# Reasoning through changes to a minibinder

The target is a putative polyhydroxyalkanoic acid system protein from Nannocystis.

Target sequence: MPKINLSRNHSLEPAVIKERITTLGAKLQEKYQAKTSWADDRTLNVKGTGVEGKLVISDNKVDVNLDLGFMLTPLKGKIEETLGKELEKLTAAS

Starting binder: NNSEEEEEEKMRKFMRIIRQFMRKLDKVEQEDEEEDGLVGFIRTIFLIFEAAIEMMKVKKESQ

Predicted starting complex, target first:
Amino acid sequence: MPKINLSRNHSLEPAVIKERITTLGAKLQEKYQAKTSWADDRTLNVKGTGVEGKLVISDNKVDVNLDLGFMLTPLKGKIEETLGKELEKLTAAS
Amino acid sequence: NNSEEEEEEKMRKFMRIIRQFMRKLDKVEQEDEEEDGLVGFIRTIFLIFEAAIEMMKVKKESQ
Repeated sequence: MPKINLSRNHSLEPAVIKERITTLGAKLQEKYQAKTSWADDRTLNVKGTGVEGKLVISDNKVDVNLDLGFMLTPLKGKIEETLGKELEKLTAAS
Repeated sequence: NNSEEEEEEKMRKFMRIIRQFMRKLDKVEQEDEEEDGLVGFIRTIFLIFEAAIEMMKVKKESQ
């Protein structure tokens, strides 16, 4: 399985990041019937058709780990690029 | 021949999904340059799931 592993520093309150990630999870579950669950206060697991992964929220980092179905392989590079840029924006103080 | 035509059509559908996804991702990056990143991150995740679902539909059609 193609894998994407991203890590970005953040200086936001962990609760702020968690709220943003919780909103993401709720929308993924509603629109795509993706299964989301918090393994603990810091780790959101996501599982859907052809994509699964986790988001891990540390005090000063956010980690995103995705496993992509093989048919998404041609898209891996673009996904990694775009997701990394958006994650950097998400974790930046503004 | 019928099998070959079926595989060619499946490949064309995959290539169409790939091209549409690439175009949509470029648009997300451009539209989200001035925002806090939450909207763009959510849209990117949605597009990934959308592409996966669309490709799985094409795969199942080749039964």

Nothing here is measured: all structures and binding effects are computational predictions.

## Variant 1

Problem: Is a binder with serine in place of Asp36 and leucine in place of Phe49 an improvement or a regression in binding?

Solution: A predicted regression, so the starting design remains the current lead. In the binder's second helix, Phe49 spans a largely nonpolar target patch. The smaller leucine keeps target Ala34, Gly48 and Val51 but loses Leu28, Tyr32 and Val46, a plausible cause. In the binder's loop, Ser36 gives up only faint contacts.

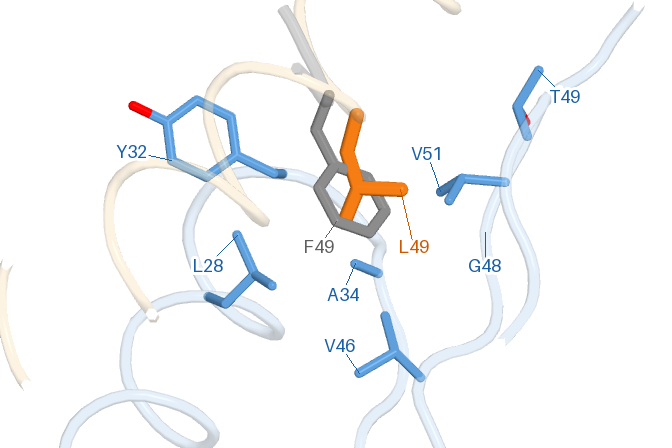
Leucine (orange) in place of binder Phe49 (gray), with target residues including Leu28, Tyr32 and Val46 (blue). Dashes in these pictures mark polar contacts in a single prediction; the text follows the consensus of the predictions, so the two can differ.

## Variant 2

Problem: Are methionine in place of the binder's Leu25 and asparagine in place of Asp36 likely to harm binding?

Solution: No, they are predicted to help, and this becomes the current lead. In the first helix, flexible Met25 keeps target Lys78 and Thr82 and also reaches Ile79. Binder Asn36 forms a backbone-to-backbone hydrogen bond with target Leu90. Either change could account for the gain.

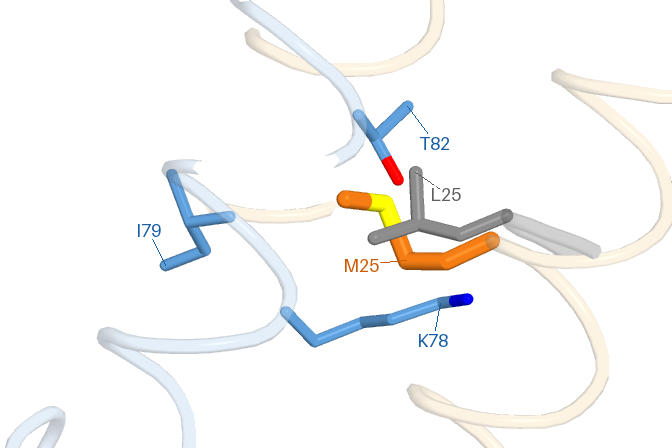
Methionine in place of binder Leu25, with target Lys78, Ile79 and Thr82.

## Variant 3

Problem: Does the binder stick better with aspartate in place of its Glu33 and lysine in place of Ile42?

Solution: Yes, predicted binding improves, and both changes carry forward. The contacts do not explain why. Asp33 has no stable partner, and Lys42 trades isoleucine's packing against target Leu24 and Lys27 for glancing contact with Arg20, Thr23 and Leu24.

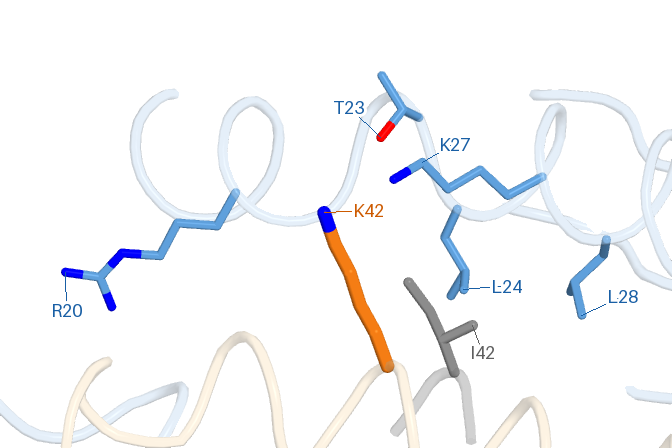
Lysine in place of binder Ile42, with target Thr23, Leu24 and Lys27.

## Variant 4

Problem: If tryptophan in place of binder Ile18 and glutamate in place of Met22 were the only differences, would binding remain the same?

Solution: Yes, approximately, by prediction; the current lead stands. Trp18 keeps target Pro74 and Leu75 and adds a hydrogen bond to the Met71 backbone, while Glu22 loses methionine's packing against target Lys78. Gain and loss may cancel.

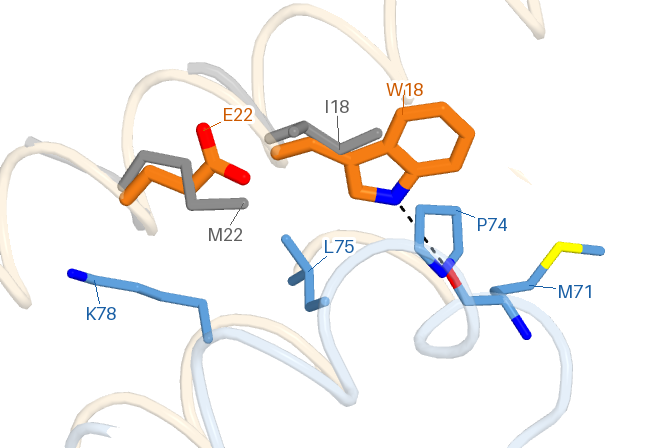
Tryptophan and glutamate in place of binder Ile18 and Met22, with target Met71, Leu75 and Lys78.

## Variant 5

Problem: Do valine in place of binder Ile18 and arginine in place of Ile53 raise, lower or preserve binding?

Solution: They roughly preserve predicted binding, and neither is kept. The shorter Val18 holds target Leu75 but loses Pro74. Arg53 still lies against target Tyr32 and adds a hydrogen bond to the Lys31 backbone, with no net benefit for the pair.

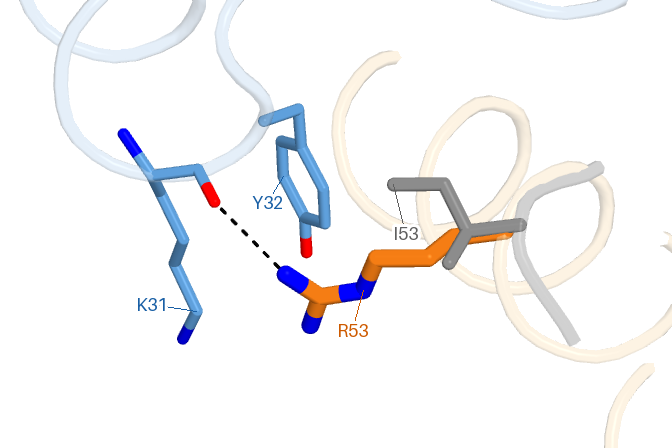
Arginine in place of binder Ile53, with target Lys31 and Tyr32.

## Variant 6

Problem: Does the binder tolerate tyrosine in place of Phe14, methionine in place of both Glu29 and Phe46, and threonine in place of Ile48?

Solution: Yes, predicted affinity even improves, making this the current lead. Met29 rests against target Glu81, Thr82 and Lys85, giving up salt bridges to Lys78 and Lys85 but removing a likely repulsion from Glu81. Met46 keeps target Lys27, Lys31 and Tyr32 while releasing Leu24 and Leu28. Thr48, branched like isoleucine, retains target Val51 and Ile79, and Tyr14 has no lasting contact. No single change can take the credit.

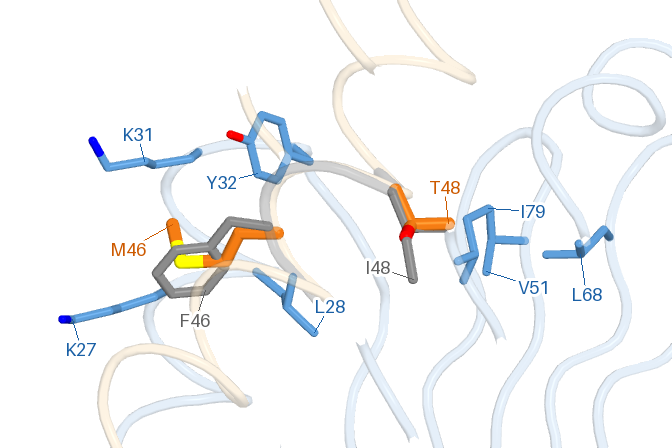
Methionine and threonine in place of binder Phe46 and Ile48, with target Lys31, Tyr32, Val51 and Ile79.

## Variant 7

Problem: Does the binder improve or regress with methionine in place of Lys42, phenylalanine in place of Met46, isoleucine in place of Phe49 and glycine in place of Ala52?

Solution: It regresses sharply in the prediction. Ile49 loses target Leu28, Tyr32, Ala34 and Val46, again suggesting that this patch wants a broad ring. Met42 lacks the hydrogen bond that lysine now makes to target Thr23, and Phe46 keeps only target Tyr32. Gly52 loosens contact and may weaken the helix.

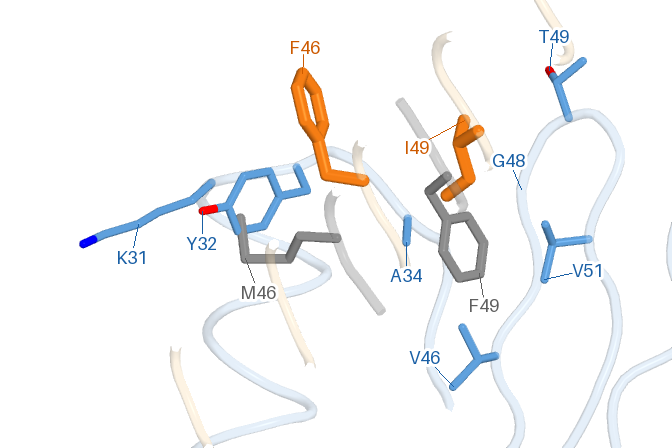
Isoleucine and phenylalanine in place of binder Phe49 and Met46, with target Tyr32, Val46 and Val51.

## Variant 8

Problem: Are lysine in place of binder Met22 and serine in place of Thr48 likely to be harmful?

Solution: Yes, predicted binding falls steeply. Without threonine's methyl group, Ser48 only grazes target Val51 and Ile79. Lys22 loses target Leu75 and brings a positive side chain beside target Lys78. Both changes thin the nonpolar contact, which probably matters.

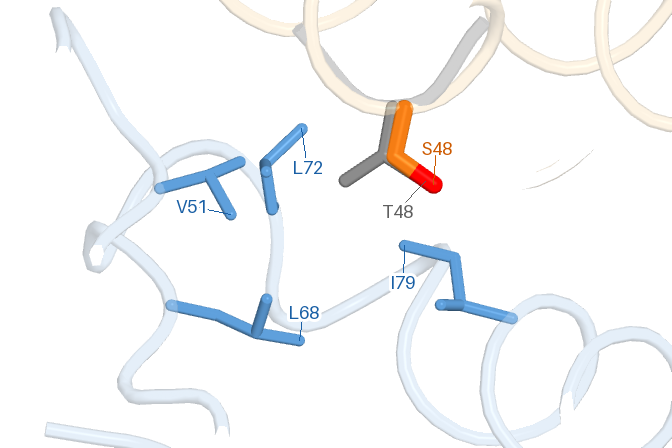
Serine in place of binder Thr48, with target Val51, Leu72 and Ile79.

## Variant 9

Problem: Does the binder hold more tightly with methionine in place of Phe21 and phenylalanine in place of Met46?

Solution: No, computed binding worsens. Met21 keeps target Leu75 but loses Ile79. Phe46 gains target Leu24 and Leu28 but loses Lys31, while binder Phe49 slips off target Gly48. Either change could be responsible.

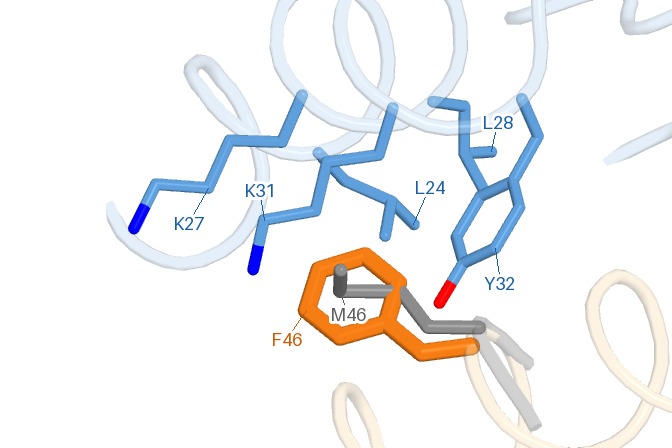
Phenylalanine in place of binder Met46, with target Leu24, Leu28 and Lys31.

## Variant 10

Problem: With proline in place of binder Gly40 and tyrosine in place of Glu50, would binding stay the same?

Solution: No, it is predicted to drop greatly, and no reliable bound arrangement emerges. In the current lead, Glu50 hydrogen-bonds to target Tyr32, and Gly40 just brushes target Glu86. Tyrosine may disrupt that bond, and proline may distort the second helix.

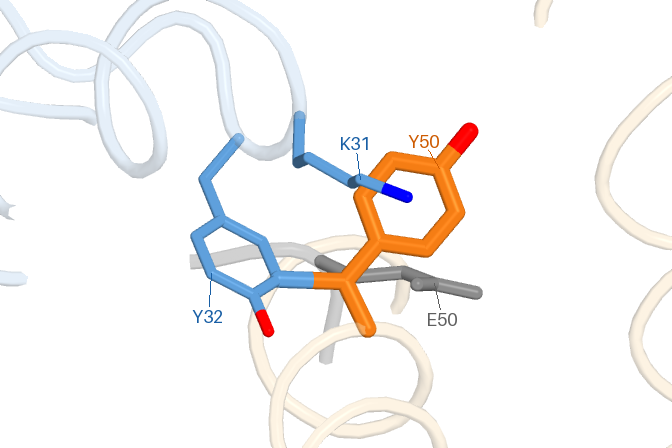
Tyrosine in place of binder Glu50, with target Lys31 and Tyr32.

## Variant 11

Problem: Do methionine in place of binder Ile18 and aspartate in place of Phe41 raise, lower or preserve binding?

Solution: They lower predicted binding severely, leaving the binder's placement uncertain. Phe41 occupies a hydrophobic pocket lined by target Ile21, Val64, Leu83, Leu87 and Leu90, where burying a charge should be costly. Position 18, beside target Pro74 and Leu75, has varied without net harm and is the weaker suspect.

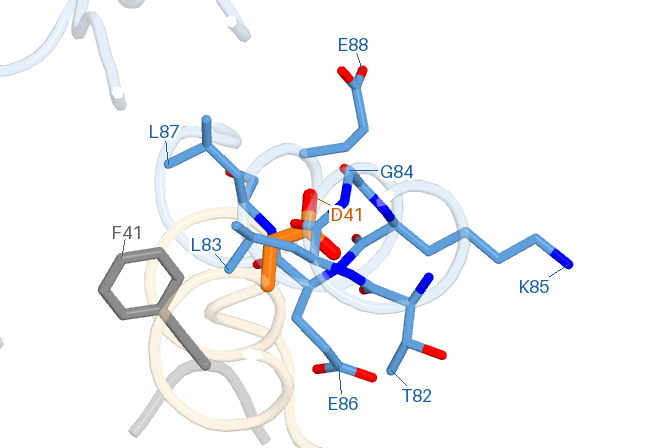
Aspartate in place of binder Phe41, overlaid on the current lead's pose, with target Leu83, Glu86 and Leu87.

## Variant 12

Problem: Are phenylalanine in place of binder Ile53 and arginine in place of Met55 tolerated without loss of affinity?

Solution: No, much predicted affinity is lost, and the complex cannot be modelled with confidence. Arg55 puts a charge where methionine meets the target's nonpolar Met71, and a rigid ring at 53 might crowd target Tyr32.

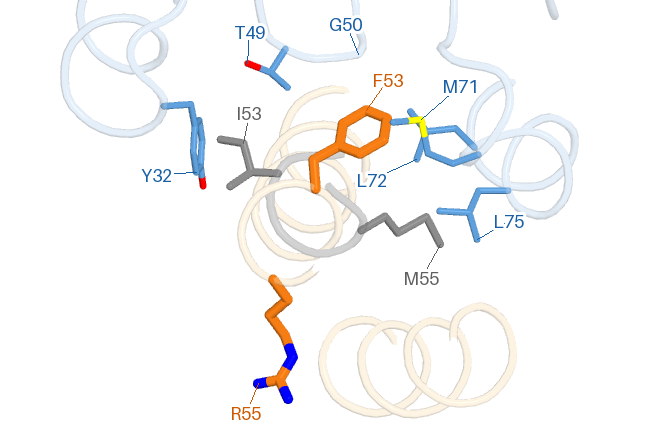
Arginine and phenylalanine in place of binder Met55 and Ile53, overlaid on the current lead's pose, with target Tyr32 and Met71.

## Variant 13

Problem: Is a binder with arginine in place of Met25 and methionine in place of Phe41 an improvement or a regression?

Solution: A large predicted regression, with no dependable bound structure. Methionine is hydrophobic but may underfill the pocket around target Leu83 and Leu87. Arg25 would also bring positive charge near target Lys78.

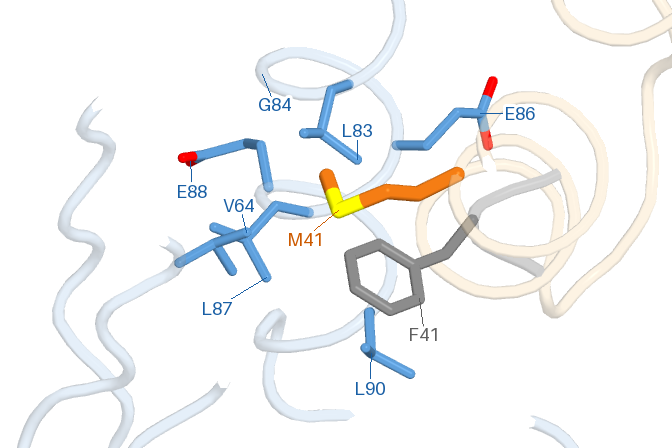
Methionine in place of binder Phe41, overlaid on the current lead's pose, with target Val64, Leu83 and Leu87.

## Variant 14

Problem: Are isoleucine in place of binder Phe21 and alanine in place of Ile53 likely to harm binding?

Solution: No, they are predicted to be about neutral, and the current lead stays. Ile21 keeps target Leu75 but loses Ile79, and even the small Ala53 reaches target Tyr32. Variant 9 loses the same Ile79 contact, so that loss alone probably does not explain its decline.

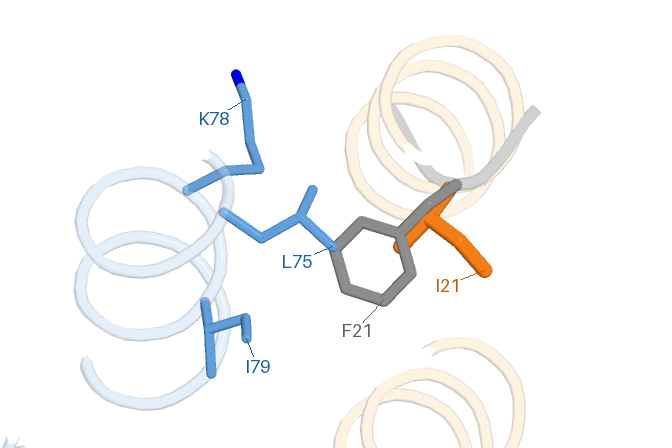
Isoleucine in place of binder Phe21, with target Leu75, Lys78 and Ile79.

## Variant 15

Problem: Does the binder stick better with tyrosine in place of Met25 and isoleucine in place of Gly40?

Solution: No, predicted binding is far worse, and the geometry is unresolved. Both changes add bulk: tyrosine may not fit where methionine lies along target Lys78, Ile79 and Thr82, and isoleucine may crowd target Glu86.

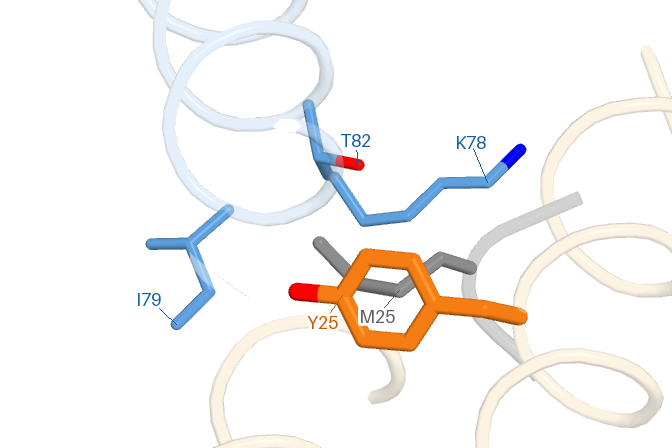
Tyrosine in place of binder Met25, with target Lys78, Ile79 and Thr82.

## Variant 16

Problem: If the binder differed only by tryptophan in place of Phe41 and phenylalanine in place of Met55, would binding hold steady?

Solution: No, it is expected to decrease greatly, and no trustworthy complex results. Tryptophan, though aromatic, may be too large for the pocket that holds Phe41. Phe55 may also fit target Met71 less well than a flexible methionine does.

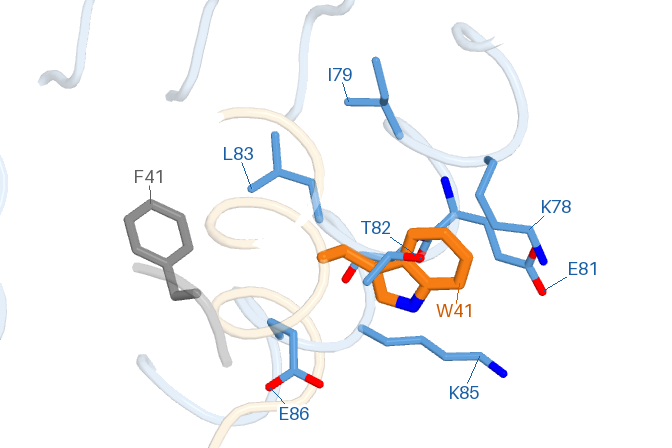
Tryptophan in place of binder Phe41, overlaid on the current lead's pose, with target Thr82, Leu83 and Glu86.

## Variant 17

Problem: Is binding raised, lowered or preserved by arginine in place of binder Leu38, tyrosine in place of Phe41, histidine in place of Phe49 and arginine in place of Ala51?

Solution: Greatly lowered, by prediction, with no clear binding mode. Every change adds polarity: Arg38 beside target Arg20 and Leu90, Arg51 near target Leu72 and Leu75, and the new rings in both hydrophobic phenylalanine sites. Their effects cannot be separated.

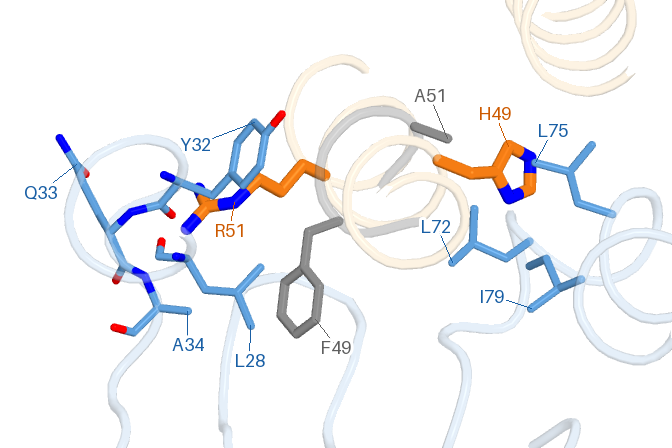
Histidine and arginine in place of binder Phe49 and Ala51, overlaid on the current lead's pose, with target Leu28, Tyr32 and Leu72.

## Variant 18

Problem: Does the binder tolerate glutamine in place of Met25, phenylalanine in place of Val28, tyrosine in place of Phe41 and leucine in place of Glu50?

Solution: No, computed affinity falls sharply, and the binder cannot be placed reliably. Tyr41 may bury an unpaired hydroxyl, and Leu50 cannot make glutamate's hydrogen bond to target Tyr32. Gln25 adds polarity near target Ile79, while Phe28 may crowd target Thr82 and Glu86.

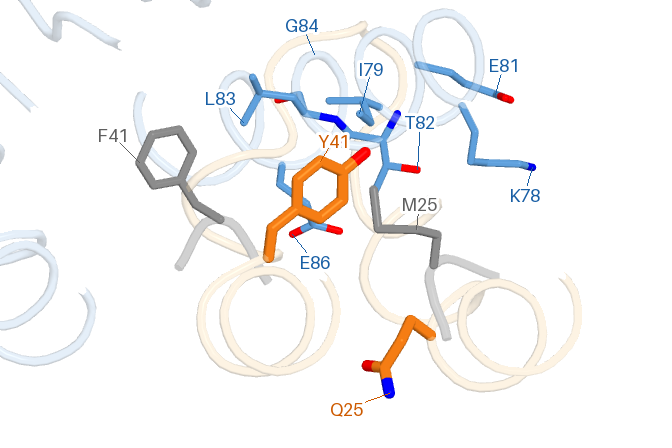
Tyrosine and glutamine in place of binder Phe41 and Met25, overlaid on the current lead's pose, with target Ile79, Thr82 and Leu83.

## Variant 19

Problem: Does the binder improve or regress with leucine in place of Met25, aspartate in place of Asn36, isoleucine in place of Lys42 and phenylalanine in place of Met46?

Solution: The prediction is a large regression. Restoring these starting residues removes hydrogen bonds from position 36 to target Leu90 and Ser94, and from 42 to target Thr23. Leu25 loses target Ile79 and Thr82, and Phe46 trades target Lys27 and Lys31 for Leu28. Even the unchanged binder Phe41 loses target Ile21 and Leu90, suggesting that these positions together help seat it.

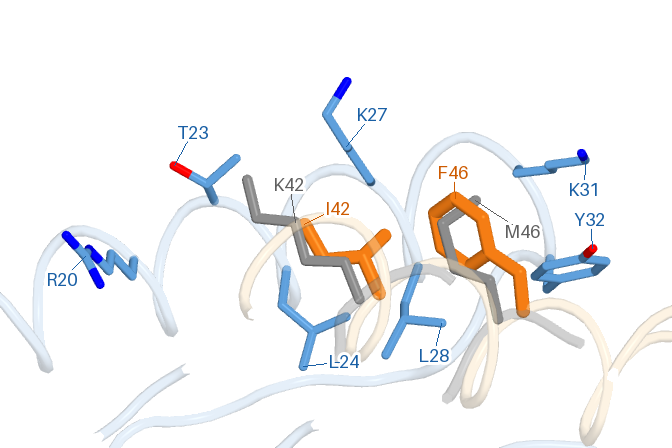
Phenylalanine and isoleucine in place of binder Met46 and Lys42, with target Thr23, Lys27 and Tyr32.

## What this target wants

The best design is variant 6, which includes the changes from variants 2 and 3. It is predicted to bind far better than the starting design, with a confidently modelled interface.

Final binder: NNSEEEEEEKMRKYMRIIRQFMRKMDKVMQEDDEENGLVGFKRTIMLTFEAAIEMMKVKKESQ

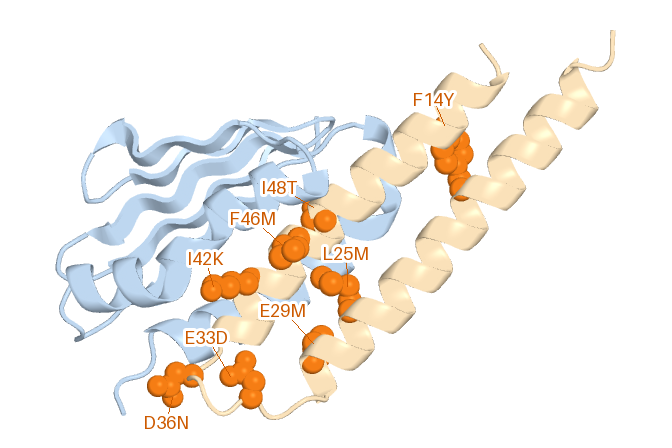
The final complex, with the target pale blue, the binder pale orange and side chains that differ from the start as orange spheres.

The predictions favor phenylalanine at binder positions 41 and 49, the first among target Leu83, Leu87 and Leu90, the second across target Leu28, Tyr32 and Val51. Every variant replacing either fares worse, although always alongside other changes.

Around these anchors, they favor flexible, nonpolar methionines: binder 22, 25 and 29 along the target's helical stretch from Leu75 to Lys85, 46 against target Lys27, Lys31 and Tyr32, and 55 against target Met71. Position 48 appears to need a branched side chain that reaches target Val51 and Ile79. Polar residues fit where they have partners: binder Asp26 with target Lys78, Asn36 with target Leu90 and Ser94, Lys42 with target Thr23, and Glu50 with target Tyr32. Positions 18, 21 and 53 allow some variation.

The predictions disfavor variants that put charge on nonpolar contacts, shrink binder Thr48 or Ala52, or replace Gly40 with proline or isoleucine. An added hydrogen bond does not guarantee a predicted gain, so judge each change by what it does to the whole interface.